The binder covered a largely helical, partly hydrophobic surface on a bacterial protein annotated as a putative addiction module antidote. The binder was a nanobody of 126 residues, numbered here sequentially along its chain rather than by an antibody scheme.

Target sequence: MIEEFLNNALEEGNTEDLIGVIGHIAKAKGMSKIANETGMSRPSLYKALSKGSKPQFETIRKVIKALGGNLTVNMRQ

Starting nanobody: QVQLQESGGGLVQAGGSLTLSCAVSGLTSGDYLVGWFRQAPGKEREFVAAIFVALGVTYYTDSVKGRFTISRDNAKNTVFLQMNSLKPEDTAVYYCAAVPLADFSLSISDSNFHYWGQGTQVTVSS

Modelled complex:
């Protein structure tokens, strides 16, 4: 069931909602902690996770991993 | 301190509509995820829909997409589940549940929600 949240957001193609949700979760868990775990400065992390931003995929992957998640790819035929 | 109370359950004919409400008290911000789960007799409790209350971002299990809509009021203290095109297989006890975002594990499963209501029965007759 861990995959349903992320898969739903990816399937619907609403990247702004995905970034917004990840940003709110990161703020609730502690931006300093997430910044340390991702190797980003706090200002860079806040900017990357603001609504309407277009962060690099590596940034999103690192943040999701720091939040305890993991990204996997399902290959559909 | 945190309390959830469902209301709006009842008996409805197949094809009908019903709106469930979940009143959430004891939380001081919109920084939580609220979900609806349901359990039919003899079955495991299953996820139905969820909303990130502050952002209004929603998620649905496949069997209810296009038929159910989760929403919240402007004060963000009440979450609604609008159920349309109801089917007999939707018959279940419906529970609302909440988890603060600080404790959310990126998984939408009943084991990851911290606060639960007592449930409201929905019965869909043919």

At the outset, the nanobody's CDR2 loop lay against target Phe5, Asn8, Asp17, Gly20, Val21 and His24, while CDR3 reached Ile2, Phe5, His24, Ile25, Ala28, Lys29 and Leu67. Each trial mutated the parent, the best nanobody so far. All structures and changes in binding were computed, and none was confirmed by measurement.

In trial 1, F52P, L55Q and Y59G were likely a setback. The replaced CDR2 side chains had together covered target Phe5, Asn8, Gly20, Val21 and His24, and without them no reliable pose emerged. Losing so much nonpolar surface was a plausible cause, and the parent was kept.

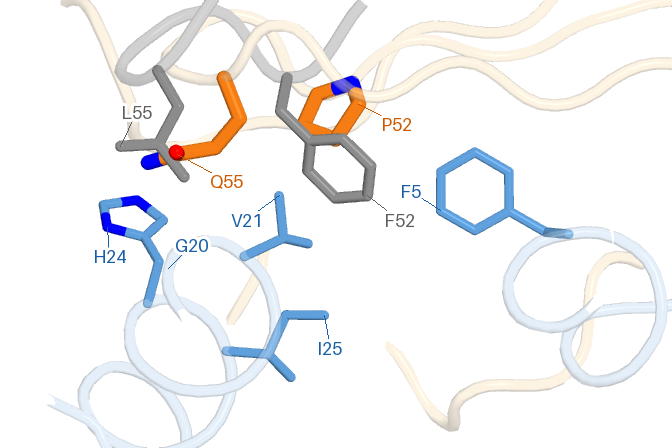
L55Q and F52P near target Phe5, Val21 and His24, with old side chains gray, new ones orange and target residues blue. The close-ups each come from a single predicted structure, whose polar contacts are dashed; the discussion ignores those that don't recur across predictions.

Trial 2 examined Y59F and F104W, and the prediction was essentially unchanged binding. Binder Phe59 still met target Phe5 and Asn8, suggesting that the tyrosine hydroxyl had mattered little. In CDR3, Trp104 retained the contact with target Ile25 and the backbone hydrogen bond to Lys29, although binder Ile108 left target Phe5. Neither mutation was adopted.

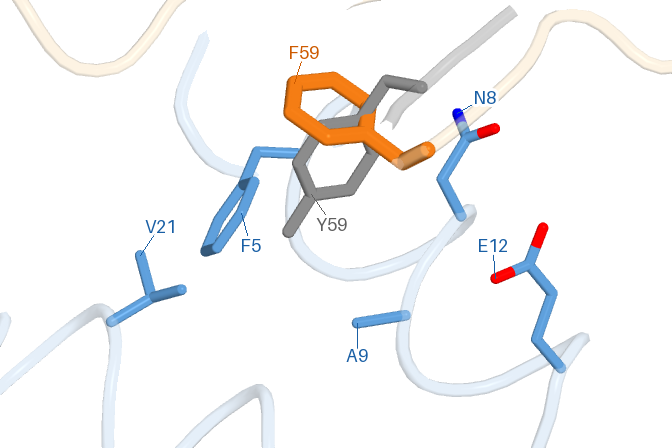
Y59F beside target Phe5, Asn8 and Val21.

Following L33A and S105G in trial 3, the modelled complex showed greatly improved binding, and the pose shifted. In CDR1, Leu33 had made no lasting contact, whereas Ala33 rested on target Phe5, as binder Ala50 and Val57 now did. In CDR3, Ser105 had only grazed target Ile2, but Gly105 formed backbone-to-backbone hydrogen bonds with Met1 and Ile2. Smaller residues may have let the nanobody settle closer, outweighing lost contacts at target Asn8, Ala28 and Lys29. This variant became the parent.

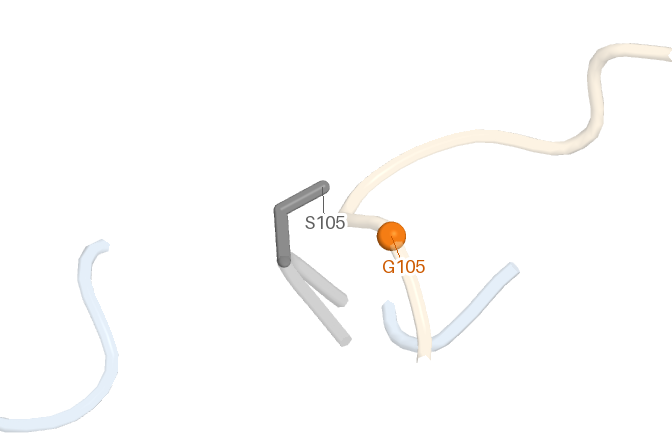
S105G, with no target residue near enough to be drawn.

The mutations of trial 4, A33V and L101F, were likely a major setback. Binder Val33 still touched target Phe5, and Phe101 in CDR3 met His24, Ile25 and Ala28 just as leucine had. Binder Ala50 lost target Phe5, however, and a new hydrogen bond from binder Asp31 to target His24 did not compensate. The extra bulk may have crowded the interface, and both mutations were discarded.

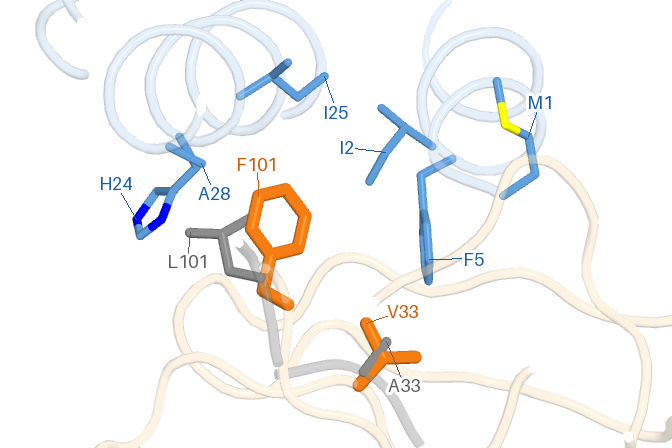
L101F and A33V among target Phe5, His24, Ile25 and Ala28.

For F104M and I108L in trial 5, the predicted effect on binding was negligible. Binder Met104 kept phenylalanine's contacts with target Met1, Ile2 and Phe5, adding Ile25 and a backbone hydrogen bond to Lys29. Binder Leu108 held on to target Glu4 but lost Met1, as did Gly105. Gains and losses apparently cancelled, and the parent stood.

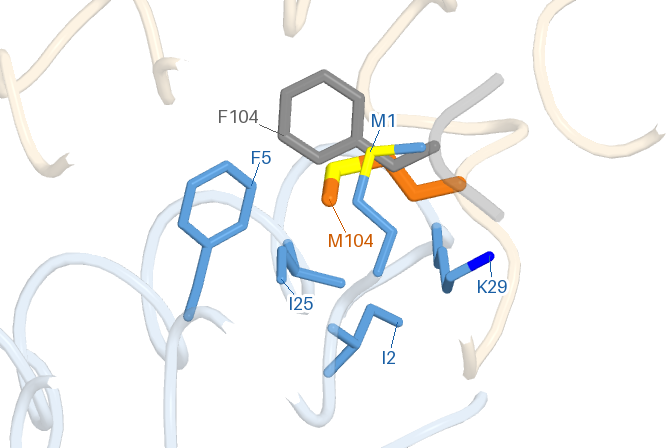
F104M near target Met1, Ile2, Ile25 and Lys29.

After A54P, P100T and F104V in trial 6, computed binding improved. In CDR2, Pro54 lay against target His24, which alanine had only brushed, while position 100 made no stable contact as either residue. Binder Val104 exchanged target Phe5 for Ile25, kept Met1 and Ile2, and hydrogen-bonded through its backbone to Lys29. Neighbouring Ala102 regained target Ala28 and Lys29. A compact hydrophobe may have seated this loop better, though its contribution was not isolated. All three were carried forward.

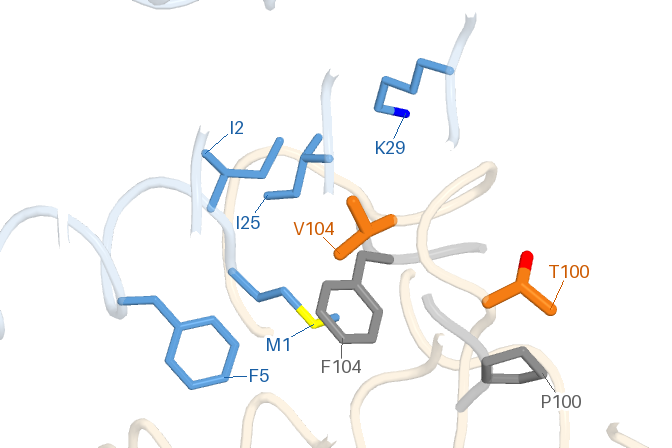
F104V and P100T, with target Met1, Ile2, Ile25 and Lys29.

Trial 7's V99S and V104E were expected to be a severe setback. These CDR3 valines had both touched target Met1, with Val104 also reaching Ile2, Ile25 and Lys29. Neither replacement held a contact, and binder Ala102 let go of target Ala28 and Lys29. Polar groups probably suited this greasy patch poorly, even with a lysine nearby to attract glutamate. The valines were retained.

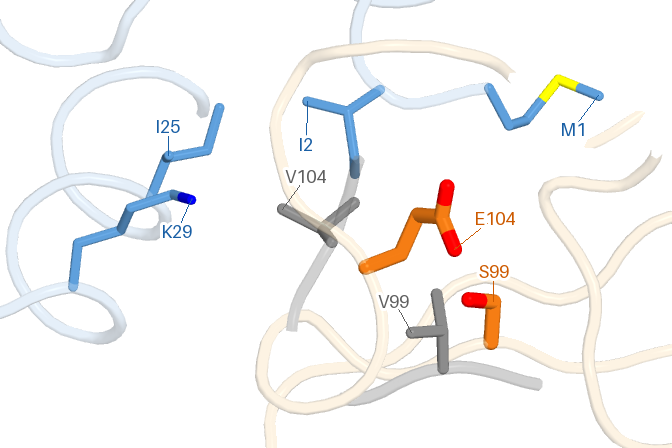
V104E and V99S near target Met1, Ile2, Ile25 and Lys29.

Trial 8 tested A33P and I51F, which were predicted to reduce binding sharply. Binder Ala33 had by now only skimmed target Met1 and Phe5, and Pro33 pressed on Met1. Position 51 in CDR2 stayed marginal to target Phe5. These small changes did not explain the result, although proline or a bulky ring could have strained the nanobody itself. The parent was unchanged.

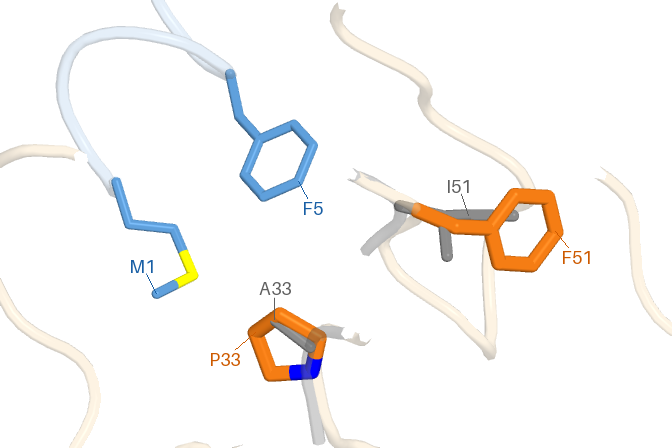
A33P and I51F beside target Met1 and Phe5.

With D31N, V104F and F113A in trial 9, the modelled complex showed badly impaired binding. Position 31 in CDR1 had no persistent contact before or after. Binder Phe104 kept target Ile2, Ile25 and Lys29 but lost Met1, and trimming Phe113 in CDR3 removed another contact with that methionine. Uncovering Met1 may have been costly, though binder contacts with target Asn8, Val21 and Ala28 also vanished. The variant was dropped.

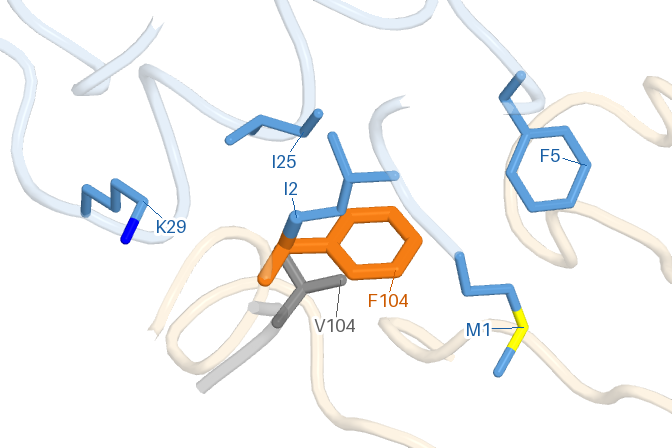
V104F among target Met1, Ile2, Ile25 and Lys29.

In trial 10, L101Y and V104F were likely a large setback. Binder Leu101 had rested on target His24, and Val104 on Met1, Ile2 and Ile25, but the variant could not be placed with confidence. Two aromatic rings perhaps overfilled the space, in keeping with the earlier Phe101 variant. The parent remained.

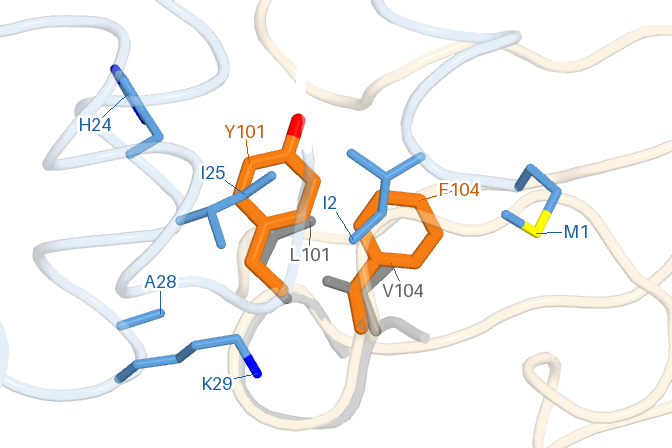
V104F and L101Y near target Ile2, His24, Ile25 and Ala28.

For V57A and I108S in trial 11, the prediction was weaker binding. Binder Ala57 scarcely reached target Asp17 and Val21, which valine had covered. Binder Ser108 kept the backbone hydrogen bond to target Glu4 and added another hydrogen bond there, but gave up isoleucine's packing against Met1 and Glu4. The polar gain seemingly could not repay the nonpolar losses, and neither mutation was kept.

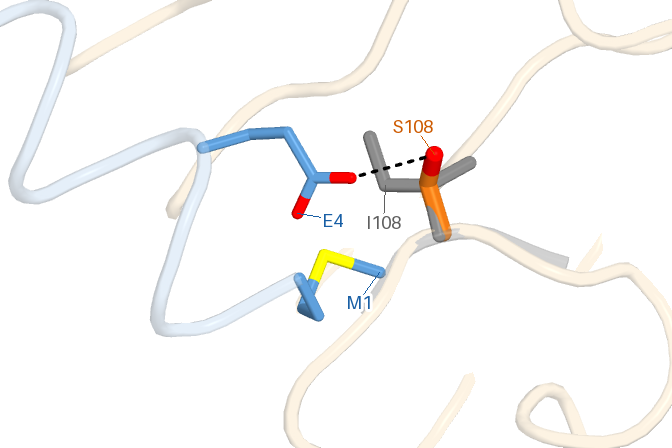
I108S beside target Met1 and Glu4.

Following G30D and V34A in trial 12, the complex showed improved binding in the model. Both lay in CDR1, where neither original residue had a regular target contact. Binder Asp30 just reached target His24, and Ala34 stayed out of the interface. The contacts did not account for the gain, which may have reflected loop shape. This variant became the parent.

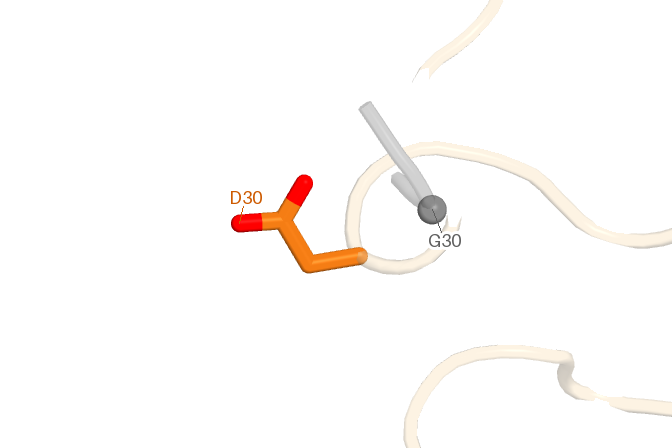
G30D, with no target residue within drawing range.

F52V and N112D, in trial 13, were likely a setback. Binder Phe52 had spanned target Phe5, Val21, His24 and Ile25, whereas valine reached only Phe5. In CDR3, Asp112 lost asparagine's faint contact with target Met1. The ring was probably needed to bridge the hydrophobic patch, and the parent was retained despite a new hydrogen bond from binder Ser107 to target Glu3.

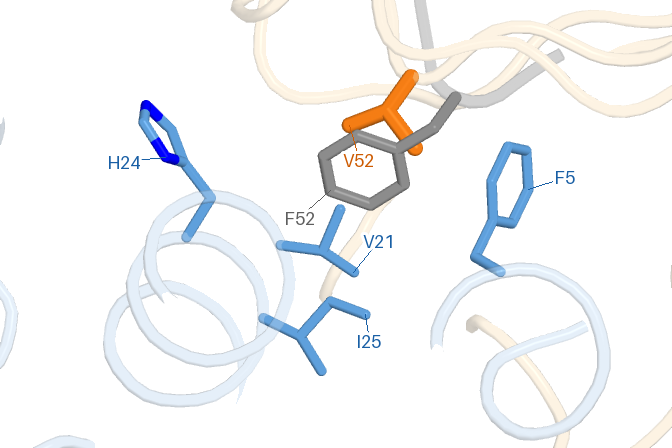
F52V facing target Phe5, Val21, His24 and Ile25.

Trial 14 introduced A102S and D103K, with little predicted effect on binding. Binder Ser102 preserved alanine's contact with target Ala28 and its backbone hydrogen bond to Lys29. Binder position 103 remained at the fringe of that lysine despite the charge reversal, suggesting that its charge mattered little. The pair was not adopted.

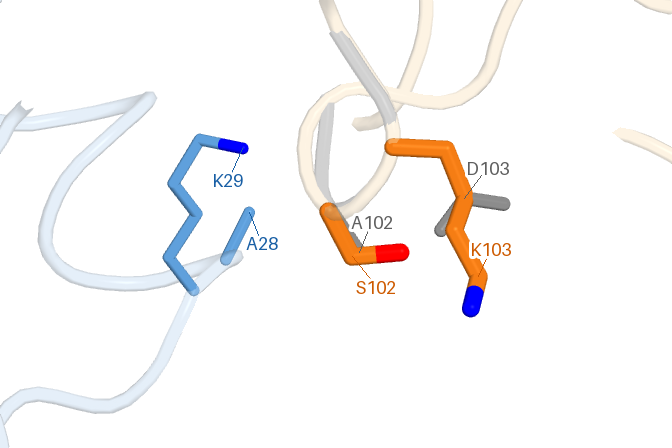
A102S and D103K beside target Ala28 and Lys29.

After D103E and G105Y in trial 15, computed binding was greatly impaired. Binder Glu103 stayed peripheral to target Lys29, and Tyr105 kept the backbone hydrogen bonds to Met1 and Ile2, so the contacts offered no explanation. Because position 103 had tolerated lysine, the likelier cause was the loss of glycine, which permits close approach and unusual backbone angles. The parent stood.

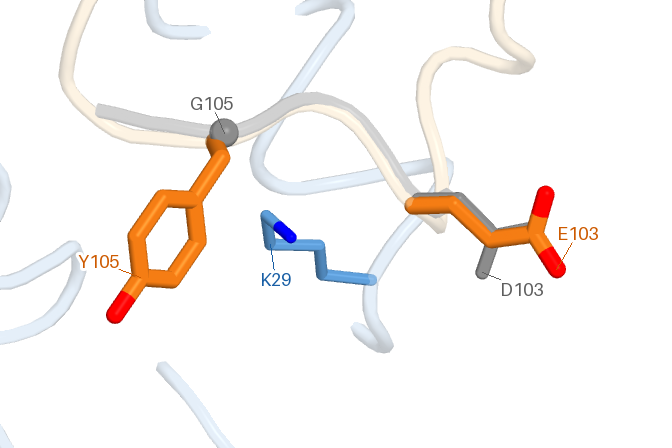
G105Y and D103E, with target Lys29.

In trial 16, A102L and S107T were likely a wash. Binder Leu102 lost the contact with target Ala28 but kept the hydrogen bond to Lys29, and Thr107 bonded to target Met1 as serine had. Both bonds used the binder's backbone, which may explain the tolerance. Neither mutation was carried forward.

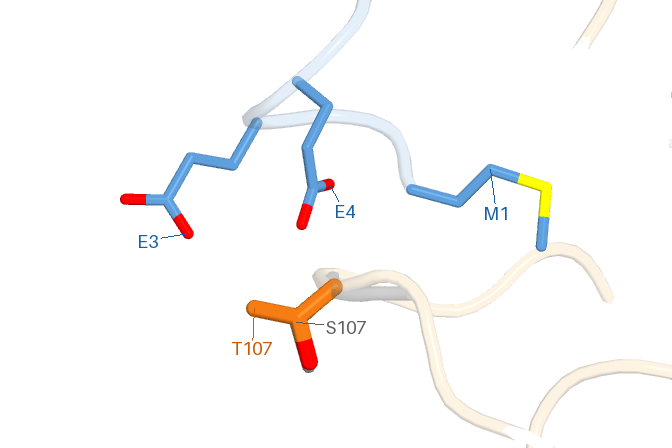
S107T near target Met1, Glu3 and Glu4.

The best design was therefore that of trial 12, carrying G30D, L33A, V34A, A54P, P100T, F104V and S105G. It had a confidently modelled interface and was predicted to bind far better than the starting nanobody.

Final nanobody: QVQLQESGGGLVQAGGSLTLSCAVSGLTSDDYAAGWFRQAPGKEREFVAAIFVPLGVTYYTDSVKGRFTISRDNAKNTVFLQMNSLKPEDTAVYYCAAVTLADVGLSISDSNFHYWGQGTQVTVSS

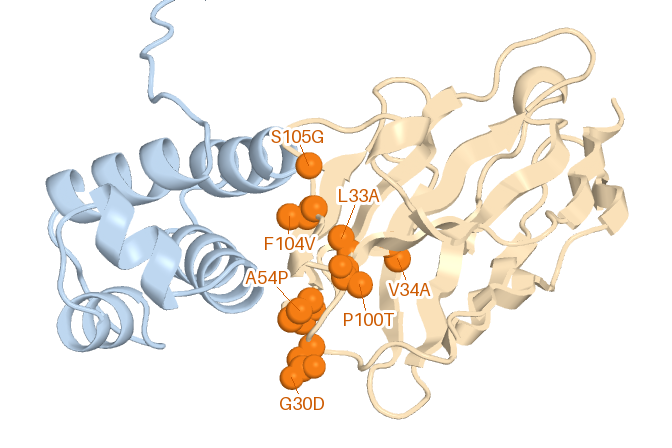
The whole final complex, with the target pale blue, the binder pale orange and side chains that differ from the start as orange spheres.

Taken together, the predictions favored hydrophobic cover over target Met1, Ile2, Phe5, Val21, His24 and Ile25, together with backbone hydrogen bonds from binder residues 105 to 108 to the target's first four residues. On the binder, they favored an aromatic ring at 52, aliphatic side chains at 55, 57, 99, 101, 104 and 108, and Phe113 against target Met1. Small residues were preferred at 33 and 105, namely alanine and glycine, while 102 and 107 tolerated substitution. Because mutations always came in groups, these individual preferences remained inferences. The predictions argued against bulk at 33 and 105, rings at 101, a return to phenylalanine at 104 in the later parent, and shrinking or making polar the side chains that covered the target's hydrophobic patch.